Side-chain edits in an antibody Fv against UPF0250 protein ENJ21_03155

A methionine on the last strand of the target, UPF0250 protein ENJ21_03155 from Gammaproteobacteria, lies where the heavy and light chains of the starting Fv meet. All structures and binding outcomes described here are computed, and none has been measured.

Target sequence: MRDDKTDNGAPEASDESLMKFPCEFSVKAMGKNEAGFDGLVVELMKAHCEIPEGAVKVRPSANDNYLSVTVTITAESKEQMDKIYQALSDHDKVIMAL

Starting Fv: VH: QVQLVQSGAEVKKPGASVKVSCKASGYTFIRYYIHWVRQAPGQGLEWMGWIRPLFGTTNYAQKVQGRVTMTADTSTSTAYMDLRSLRSDDTAVYYCARIAIIGDDTVWGQGTTVTVSS VL: DIVMTQTPLSLSVTPGQPASISCKSSQSELDKNIKIVLYWYLQKPGQPPQLLIYEETLRASGVPDRFSGSGSGTDFTLKISRVEAEDVGIYYCMQYARQRLTFGQGTKVEIK

The predicted pose of the binder on its target:
């Protein structure tokens, strides 16, 4: 059984209220462990940002019933990040976006 | 050790506002949402909303939408919940909490009693 | 929002006997695609809530193995195989769905 306590917080990021864009930022989305959930997260984010090769990491929860999808991007602005989080939050299959 | 320590009890009149603080320690404040949950005397737990300190993003429960403002001060690792236009049915214990989404990493503040009476 | 309904609302148990608490989500057919995660909390008298079960079935750190959770979809159950005096309090189910939390009404568990 895997302990994913460290995955419950937002991914490590610079203090976005004080920093200059662009910056590296990791977005985490959680959903049921179903085929295509990682692809869904990528599709929702691609509307608003570039997703580089190797940017996506997927980890199942301890009971294997949930997936945590972490996508590392170059964040260009707060407005862009707001759109990304809105897209994730609006989708029924996304339980939580961090 | 992860802790959430809340401000002290408040007594308010109807129509006033209250601002409860929640100081976090023992972890990286901007990495986790802070939830606010209240409990009226003899009643169940009622979720009020959350704030993501990183961007100050909030999500409020429908029942308190329009009367609540949640903020965070990243320099002091402190979250705030400001409830306006108080009514007697806002009398409750108000909790802040860092509630795990995956895993068991959940911490509750000690609670802040707010009494609204004439 | 989704309503979580707990039954029973009150339960009086002889020490050493089992207890079972049900939690049902109001999720309609229009909401079938909404995915949820369910948790169980215990609030002992005079204390903040404390996590018992996360992700439907997993015991939080330090929680005795007499507590177990089960269920999926819209129907969830918390079982206590042998109720002890320290288990007295109010039990809540809680769910995450679509970035929001919802608590059940609570089930008060008492010792006869």
């Amino acid at each position: 059984m895997r302990d994913d306590k460290t995955d419950n917080g937002a991914p490590e990021a610079s203090d976005e209220s004080l920093m200059k864009f662009p910056c590296e930022f990791s977005v985490k989305a959680m959903g049921k462990n179903e085929a295509g959930f990682d692809g869904l997260v990528v599709e929702l984010m691609k509307a608003h940002c570039e997703i580089p090769e190797g940017a996506v990491k997927v980890r199942p929860s301890a009971n294997d019933n949930y997936l945590s999808v972490t996508v590392t991007i170059t964040a260009e602005s707060k407005e862009q990040m707001d759109k990304i989080y809105q897209a994730l939050s609006d989708h029924d299959k996304v339980i939580m976006a961090l | 050790q992860v802790q959430l320590v809340q401000s002290g009890a408040e007594v308010k009149k109807p129509g006033a506002s209250v601002k409860v603080s929640c100081k976090a320690s023992g972890y990286t404040f901007i990495r986790y949402y802070i939830h606010w949950v209240r409990q009226a005397p003899g009643q169940g737990l009622e979720w009020m909303g959350w704030i993501r300190p990183l961007f100050g993003t909030t999500n409020y429960a429908q029942k308190v939408q329009g009367r609540v403002t949640m903020t965070a001060d990243t320099s002091t690792s402190t979250a705030y919940m400001d409830l306006r236009s108080l009514r007697s049915d806002d009398t409750a214990v108000y909790y802040c909490a860092r509630i795990a989404i995956i895993g068991d990493d959940t911490v509750w503040g000690q609670g802040t009693t707010v009494t609204v009476s004439s | 929002d989704i309503v979580m309904t707990q039954t029973p609302l009150s339960l009086s148990v002889t020490p050493g006997q089992p207890a079972s608490i049900s939690c049902k989500s109001s999720q309609s057919e229009l909401d079938k695609n909404i995915k949820i995660v369910l948790y169980w909390y215990l609030q002992k008298p005079g204390q903040p809530p404390q996590l018992l079960i996360y992700e439907e079935t997993l015991r939080a750190s330090g929680v005795p193995d007499r507590f177990s959770g089960s269920g999926s979809g819209t129907d969830f159950t918390l079982k206590i195989s042998r109720v002890e005096a320290e288990d007295v309090g109010i039990y809540y189910c809680m769910q995450y769905a679509r970035q929001r939390l919802t608590f059940g009404q609570g089930t008060k568990v008492e010792i006869k």

Numbering is sequential along each chain and follows no antibody scheme. Binder residues are marked heavy or light, and all others belong to the target. Each variant is compared with the baseline, the best design up to that point.

Heavy p.Ile101Phe changes a CDR-H3 residue that rests against target Met30, Met96 and Leu98 and hydrogen-bonds through its backbone to Asn8. The predicted effect on binding is negligible, and the baseline stands. Phenylalanine trades Leu98 for Ile95, while light Arg98 and Gln99 lose hydrogen bonds to the target backbone. The ring appears to redistribute contacts without net benefit.

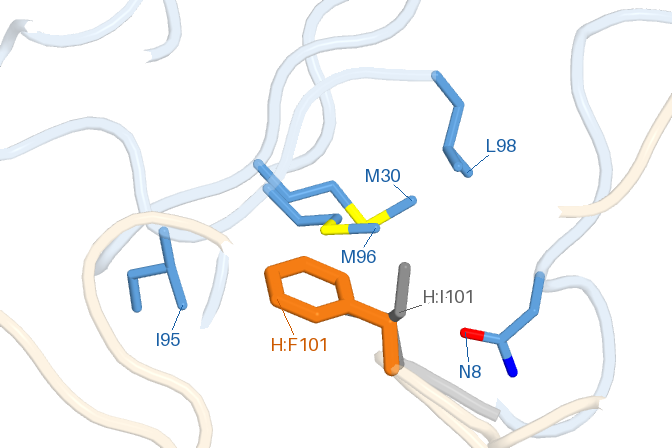
Heavy p.Ile101Phe is shown with the old side chain in gray, the new one in orange, and target Asn8, Met30, Ile95, Met96 and Leu98 in blue. Each close-up shows one of several predicted models, with close polar atoms joined by dashes; the description keeps to bonds found in a majority of the models.

Heavy p.Tyr33Asn replaces a CDR-H1 tyrosine that contacts target Met96 and Leu98 and hydrogen-bonds to the Ala97 backbone. The variant's predicted affinity increases, and it becomes the baseline. Asparagine makes no persistent contact, but the pose shifts: heavy Arg31 reaches Phe25 and the Ser26 backbone, and heavy Arg52 bonds to the Ala97 backbone. The smaller residue probably lets its neighbors settle against the target strands.

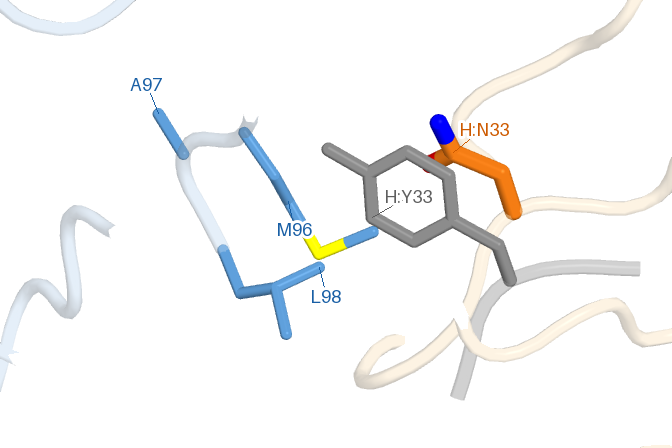
Heavy p.Tyr33Asn is shown with target Met96, Ala97 and Leu98.

Heavy p.Phe55Leu alters a CDR-H2 residue lying against target Met19, Lys78 and Met81. Following this edit, the target is expected to be bound better, and leucine is carried forward. It contacts Met81, Asp82 and Tyr85 along a helix, while heavy Arg52 gains Tyr85 and heavy Leu54 gains Met19. A compact aliphatic group may fit this helical surface better than a rigid ring.

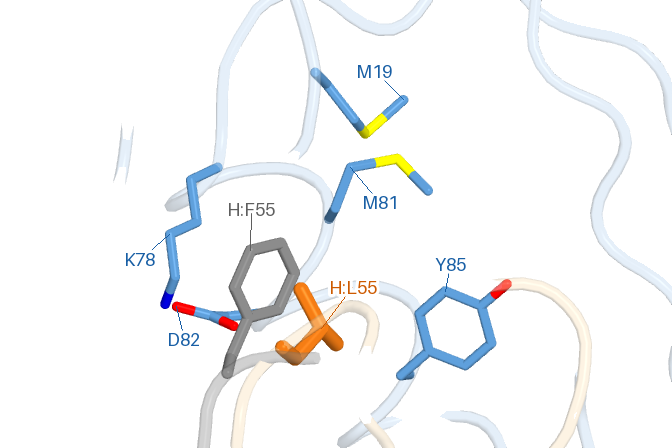
Heavy p.Phe55Leu is shown with target Met19, Lys78, Met81, Asp82 and Tyr85.

Heavy p.Asn33Tyr returns tyrosine to a position where asparagine only grazes target Met96 and Leu98. Modelled binding deteriorates versus the baseline, so asparagine stays. Tyrosine recovers its earlier contacts, including the Ala97 hydrogen bond, but heavy Arg31 loses Phe25 and heavy Leu54 loses Tyr85. The ring's own contacts seem to come at its neighbors' expense.

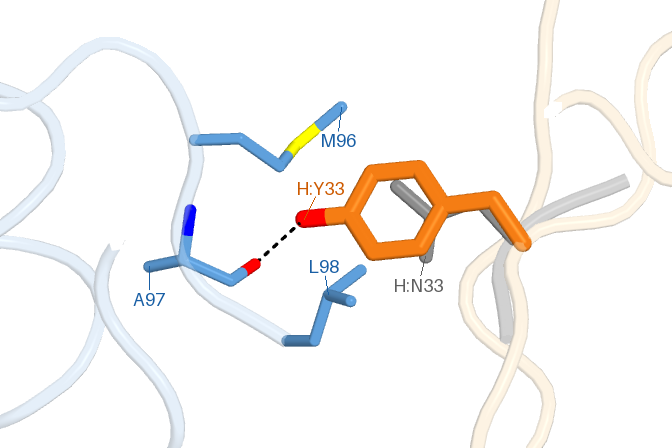
Heavy p.Asn33Tyr is shown with target Met96, Ala97 and Leu98.

Heavy p.Arg31Gly replaces the CDR-H1 side chain that lies on target Phe25 and hydrogen-bonds to the Ser26 backbone. This variant is predicted to bind more loosely and is set aside. Glycine only brushes Leu98, and light Gln99 loses its bond to the Ser89 backbone. Arginine likely suits this strand because it offers both a long surface for the ring and a donor for the backbone.

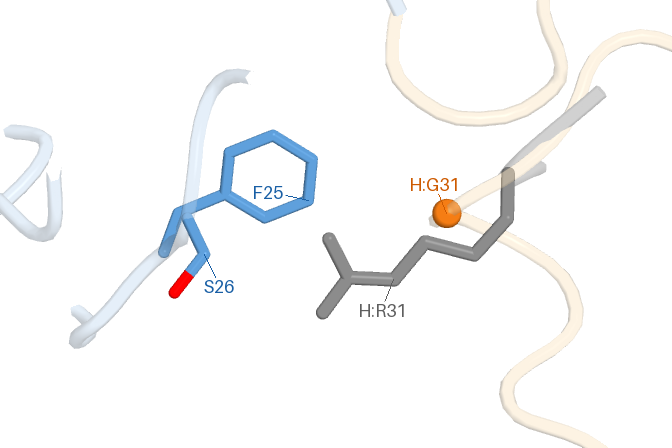
Heavy p.Arg31Gly is shown with target Phe25 and Ser26.

Heavy p.Arg52Tyr changes the CDR-H2 residue that contacts target Tyr85 and bonds to the Ala97 backbone. The predicted effect is strongly unfavorable, and arginine is retained. Tyrosine hydrogen-bonds to Tyr85 and touches both it and Leu98, but the Ala97 bond disappears. The pose shifts, and heavy Leu54 and Leu55 lose helix contacts, suggesting that the ring cannot reproduce arginine's link between helix and strand.

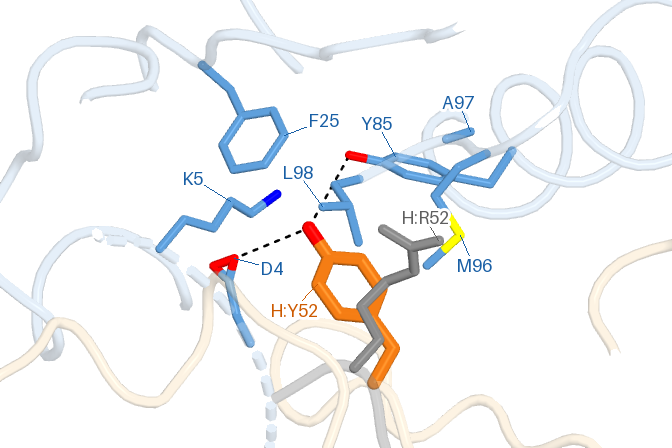
Heavy p.Arg52Tyr is shown with target residues including Phe25, Tyr85, Met96, Ala97 and Leu98.

Heavy p.Ile30Val + heavy p.Leu55Phe edits a CDR-H1 isoleucine that skims target Phe25 and the leucine resting on Met81, Asp82 and Tyr85. The variant's computed affinity decreases, and neither edit is kept. Valine has no lasting contact, phenylalanine returns to Met19, Lys78 and Met81, and heavy Leu54 loses Met19 and Tyr85 in a shifted pose. This agrees with the earlier preference for leucine, although valine may also contribute.

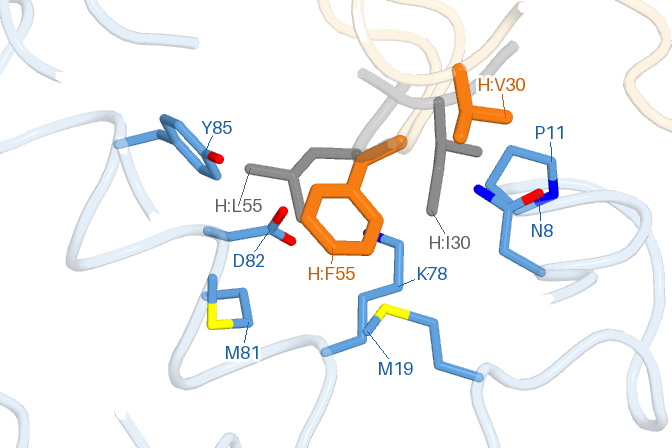
Heavy p.Ile30Val + heavy p.Leu55Phe is shown with target residues including Met19, Lys78, Met81, Asp82 and Tyr85.

Heavy p.Leu55Phe + light p.Tyr96Arg changes the same helix-facing leucine and a CDR-L3 tyrosine that contacts target Ile95 and Met96 and bonds to the Ile95 backbone. Following these edits, the target is expected to be bound far worse, and the baseline stands. The complex cannot be placed reliably, so the new contacts are unknown. A charge beside these nonpolar residues could be costly, but the arginine is not tested alone.

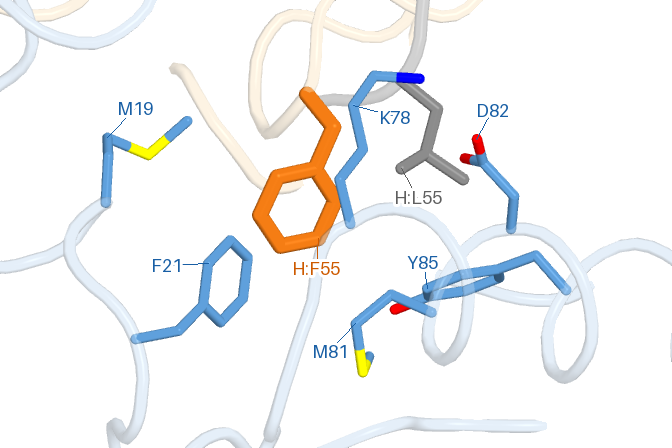
Heavy p.Leu55Phe is shown with target Met19, Phe21, Lys78, Met81, Asp82 and Tyr85.

Heavy p.Tyr32Leu replaces a CDR-H1 tyrosine in marginal contact with target Leu98. Modelled binding deteriorates sharply, and the edit is dropped. Leucine sits more fully against Leu98 and the pose shifts, but the contacts do not explain so large a loss.

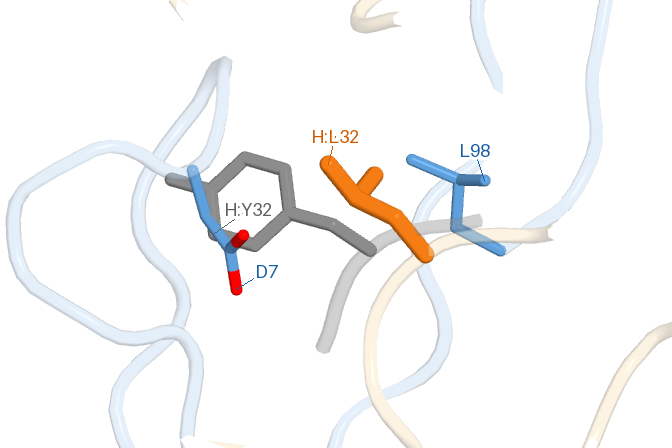
Heavy p.Tyr32Leu is shown with target Asp7 and Leu98.

Heavy p.Ile101Val shortens the CDR-H3 residue that now contacts only target Met96. This variant is predicted to bind more tightly and becomes the baseline. Valine touches Met30 and Met96 in a shifted pose that brings heavy Asn33 to Leu98, heavy Trp50 to Met96 and heavy Ile102 to Ser61. Heavy Leu55 leaves Asp82, and light Tyr96 and Gln99 lose bonds to the target backbone. The smaller nonpolar group may allow a closer fit that outweighs those losses.

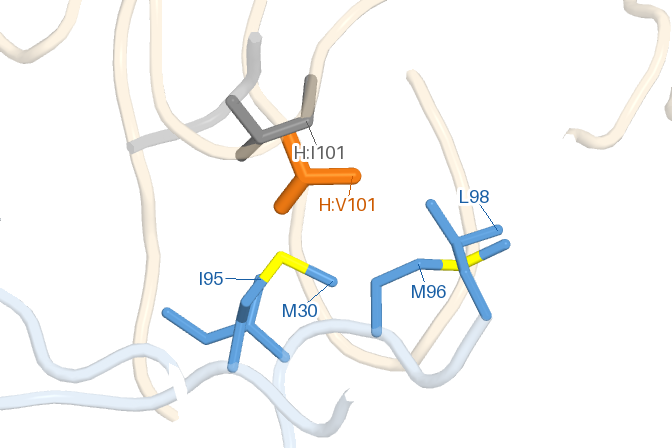
Heavy p.Ile101Val is shown with target Met30, Ile95, Met96 and Leu98.

Light p.Lys35Glu reverses the charge of a CDR-L1 residue that lies against target Lys32, Lys93 and Ile95 and forms a salt bridge with Glu34. The predicted effect is about neutral, so lysine stays. Glutamate keeps the same neighbors and pairs with Lys93, but sits near the like charge of Glu34. Attraction and repulsion may roughly balance in this mixed patch.

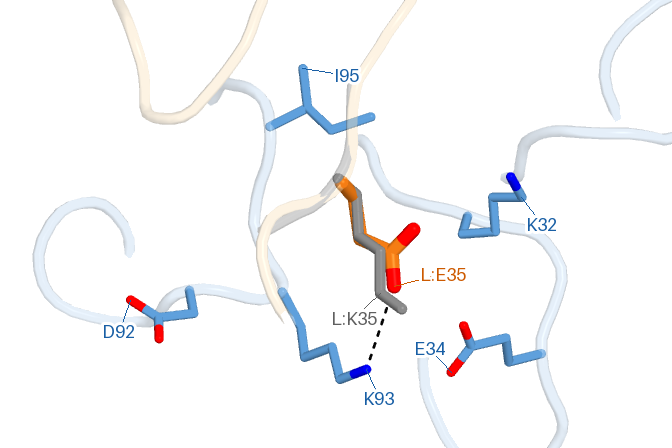
Light p.Lys35Glu is shown with target Lys32, Glu34, Asp92, Lys93 and Ile95.

Heavy p.Arg52Ile + light p.Asn33Asp changes the arginine spanning target Tyr85 and Ala97 and a CDR-L1 asparagine at the fringe of Asp92 and Lys93. The variant's predicted affinity decreases greatly, and both edits are dropped. Aspartate remains peripheral, while isoleucine keeps Tyr85 but cannot bond to Ala97. Heavy Arg31 loses its Ser26 bond, although heavy Leu55 and light Gln99 gain some contacts. Arginine's removal is a plausible cause, which this pair cannot isolate.

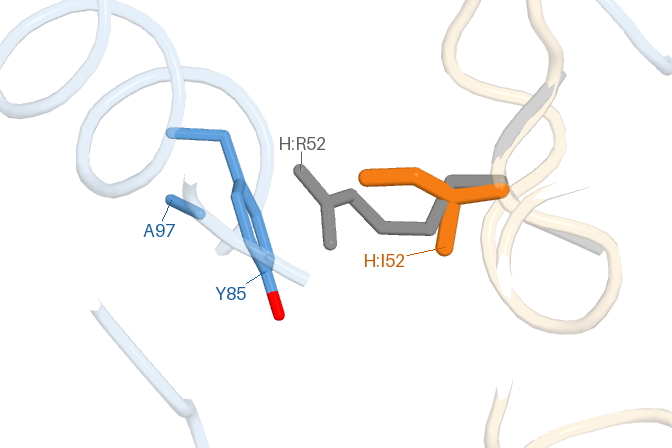
Heavy p.Arg52Ile is shown with target Tyr85 and Ala97, with the old binder laid onto the new pose.

Heavy p.Arg52Gly edits that arginine alone, again at its contacts with target Tyr85 and Ala97. Following this edit, the target is expected to be bound far worse, and the baseline stands. Glycine holds no stable contact, heavy Asn33 loses Leu98, and heavy Arg31 and light Gln99 lose bonds to the Ser26 and Val94 backbones, respectively. Every replacement tried here lacks the Ala97 bond, which suggests that it helps anchor the interface.

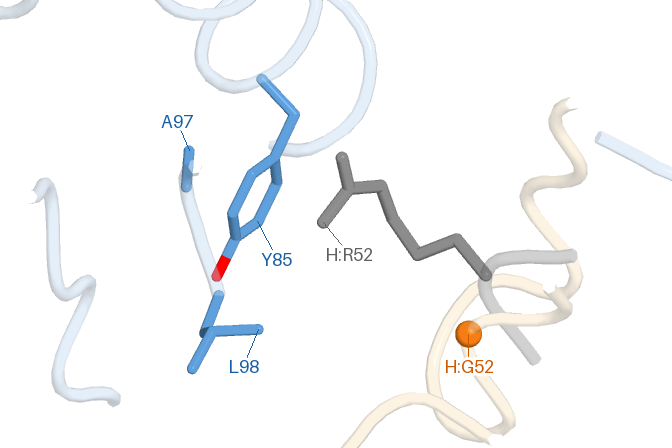
Heavy p.Arg52Gly is shown with target Tyr85, Ala97 and Leu98.

Heavy p.Tyr32Asp + light p.Tyr96Leu replaces a CDR-H1 tyrosine that now lacks a persistent contact and the CDR-L3 tyrosine on target Ile95 and Met96. Modelled binding improves over the baseline, and both edits are carried forward. Aspartate grazes Leu98 and leucine keeps Ile95 and Met96, while light Gln99 loses hydrogen bonds to the Val94 and Ile95 backbones. Leucine plausibly suits this nonpolar patch, but the contacts do not explain the gain, and neither edit can be credited alone.

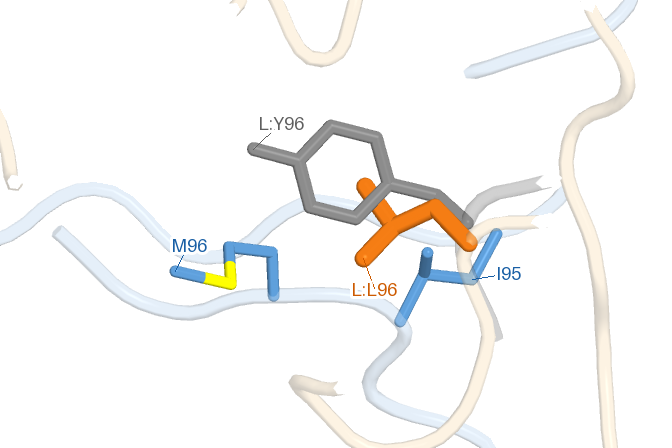
Light p.Tyr96Leu is shown with target Ile95 and Met96.

Light p.Lys35Pro + light p.Leu58Asn changes the lysine paired with target Glu34 and a CDR-L2 leucine resting on Asn63. This variant is predicted to bind much like the baseline and is not adopted. Proline keeps Lys32, Lys93 and Ile95 without the salt bridge, and asparagine only skims Ala62 and Asn63. Both positions appear tolerant, unless opposing effects cancel.

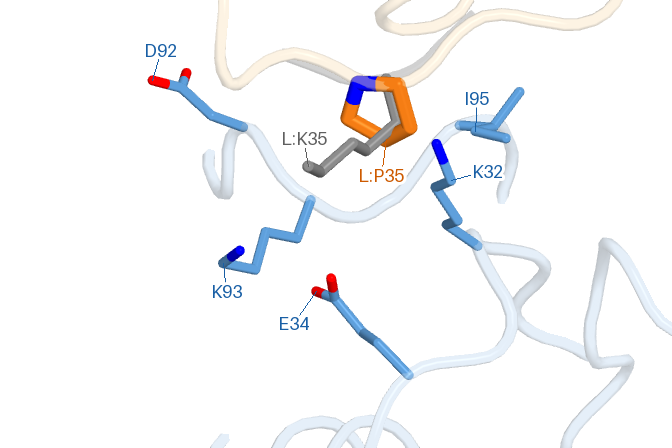
Light p.Lys35Pro, from the paired variant, is shown with target Lys32, Glu34, Asp92, Lys93 and Ile95.

Light p.Lys35Pro alone replaces the same lysine among target Lys32, Glu34, Lys93 and Ile95. It has no appreciable predicted effect, and the baseline is unchanged. Proline again keeps all but the salt bridge, while light Leu58 gains Ala62, light Gln99 bonds to Ser89, and light Arg98 no longer rests against Asp92. Together with the glutamate variant, this implies that the Glu34 bridge adds little.

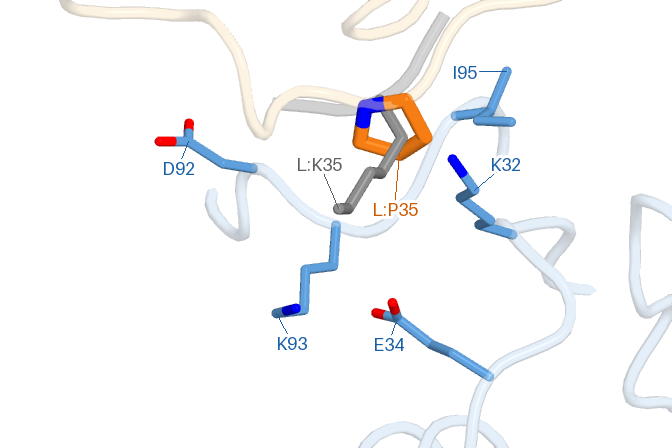
Light p.Lys35Pro is shown with target Lys32, Glu34, Asp92, Lys93 and Ile95.

The best design overall carries heavy p.Tyr32Asp + heavy p.Tyr33Asn + heavy p.Phe55Leu + heavy p.Ile101Val + light p.Tyr96Leu. It is predicted to bind far better than the start, and its interface is modelled with confidence.

Final Fv: VH: QVQLVQSGAEVKKPGASVKVSCKASGYTFIRDNIHWVRQAPGQGLEWMGWIRPLLGTTNYAQKVQGRVTMTADTSTSTAYMDLRSLRSDDTAVYYCARIAVIGDDTVWGQGTTVTVSS VL: DIVMTQTPLSLSVTPGQPASISCKSSQSELDKNIKIVLYWYLQKPGQPPQLLIYEETLRASGVPDRFSGSGSGTDFTLKISRVEAEDVGIYYCMQLARQRLTFGQGTKVEIK

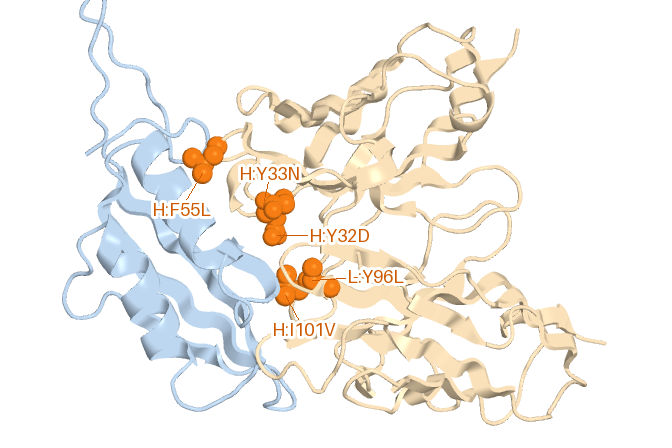
The final complex is shown with the target in pale blue, the binder in pale orange, and side chains that differ from the start as orange spheres.

The predictions favor a binder that covers the target's nonpolar strand residues Met30, Ile95, Met96 and Leu98 and hydrogen-bonds to nearby backbone. The clearest preference is for arginine at heavy 52, spanning Tyr85 and Ala97, followed by arginine at heavy 31, on Phe25 and Ser26. Around them, modest side chains fare best: asparagine at heavy 33, valine at heavy 101, and leucine at heavy 55 against the helix. Leucine at light 96 and aspartate at heavy 32 are supported only as a pair, while light 35 accepts lysine, glutamate or proline.

The predictions disfavor the tested replacements of either arginine, aromatic rings at heavy 33 and 55, and leucine at heavy 32. Arginine at light 96 is suspect, though seen only alongside another edit. On this surface, they tend to favor a side chain that lets its neighbors reach the target over a bulkier one that makes contacts at their expense.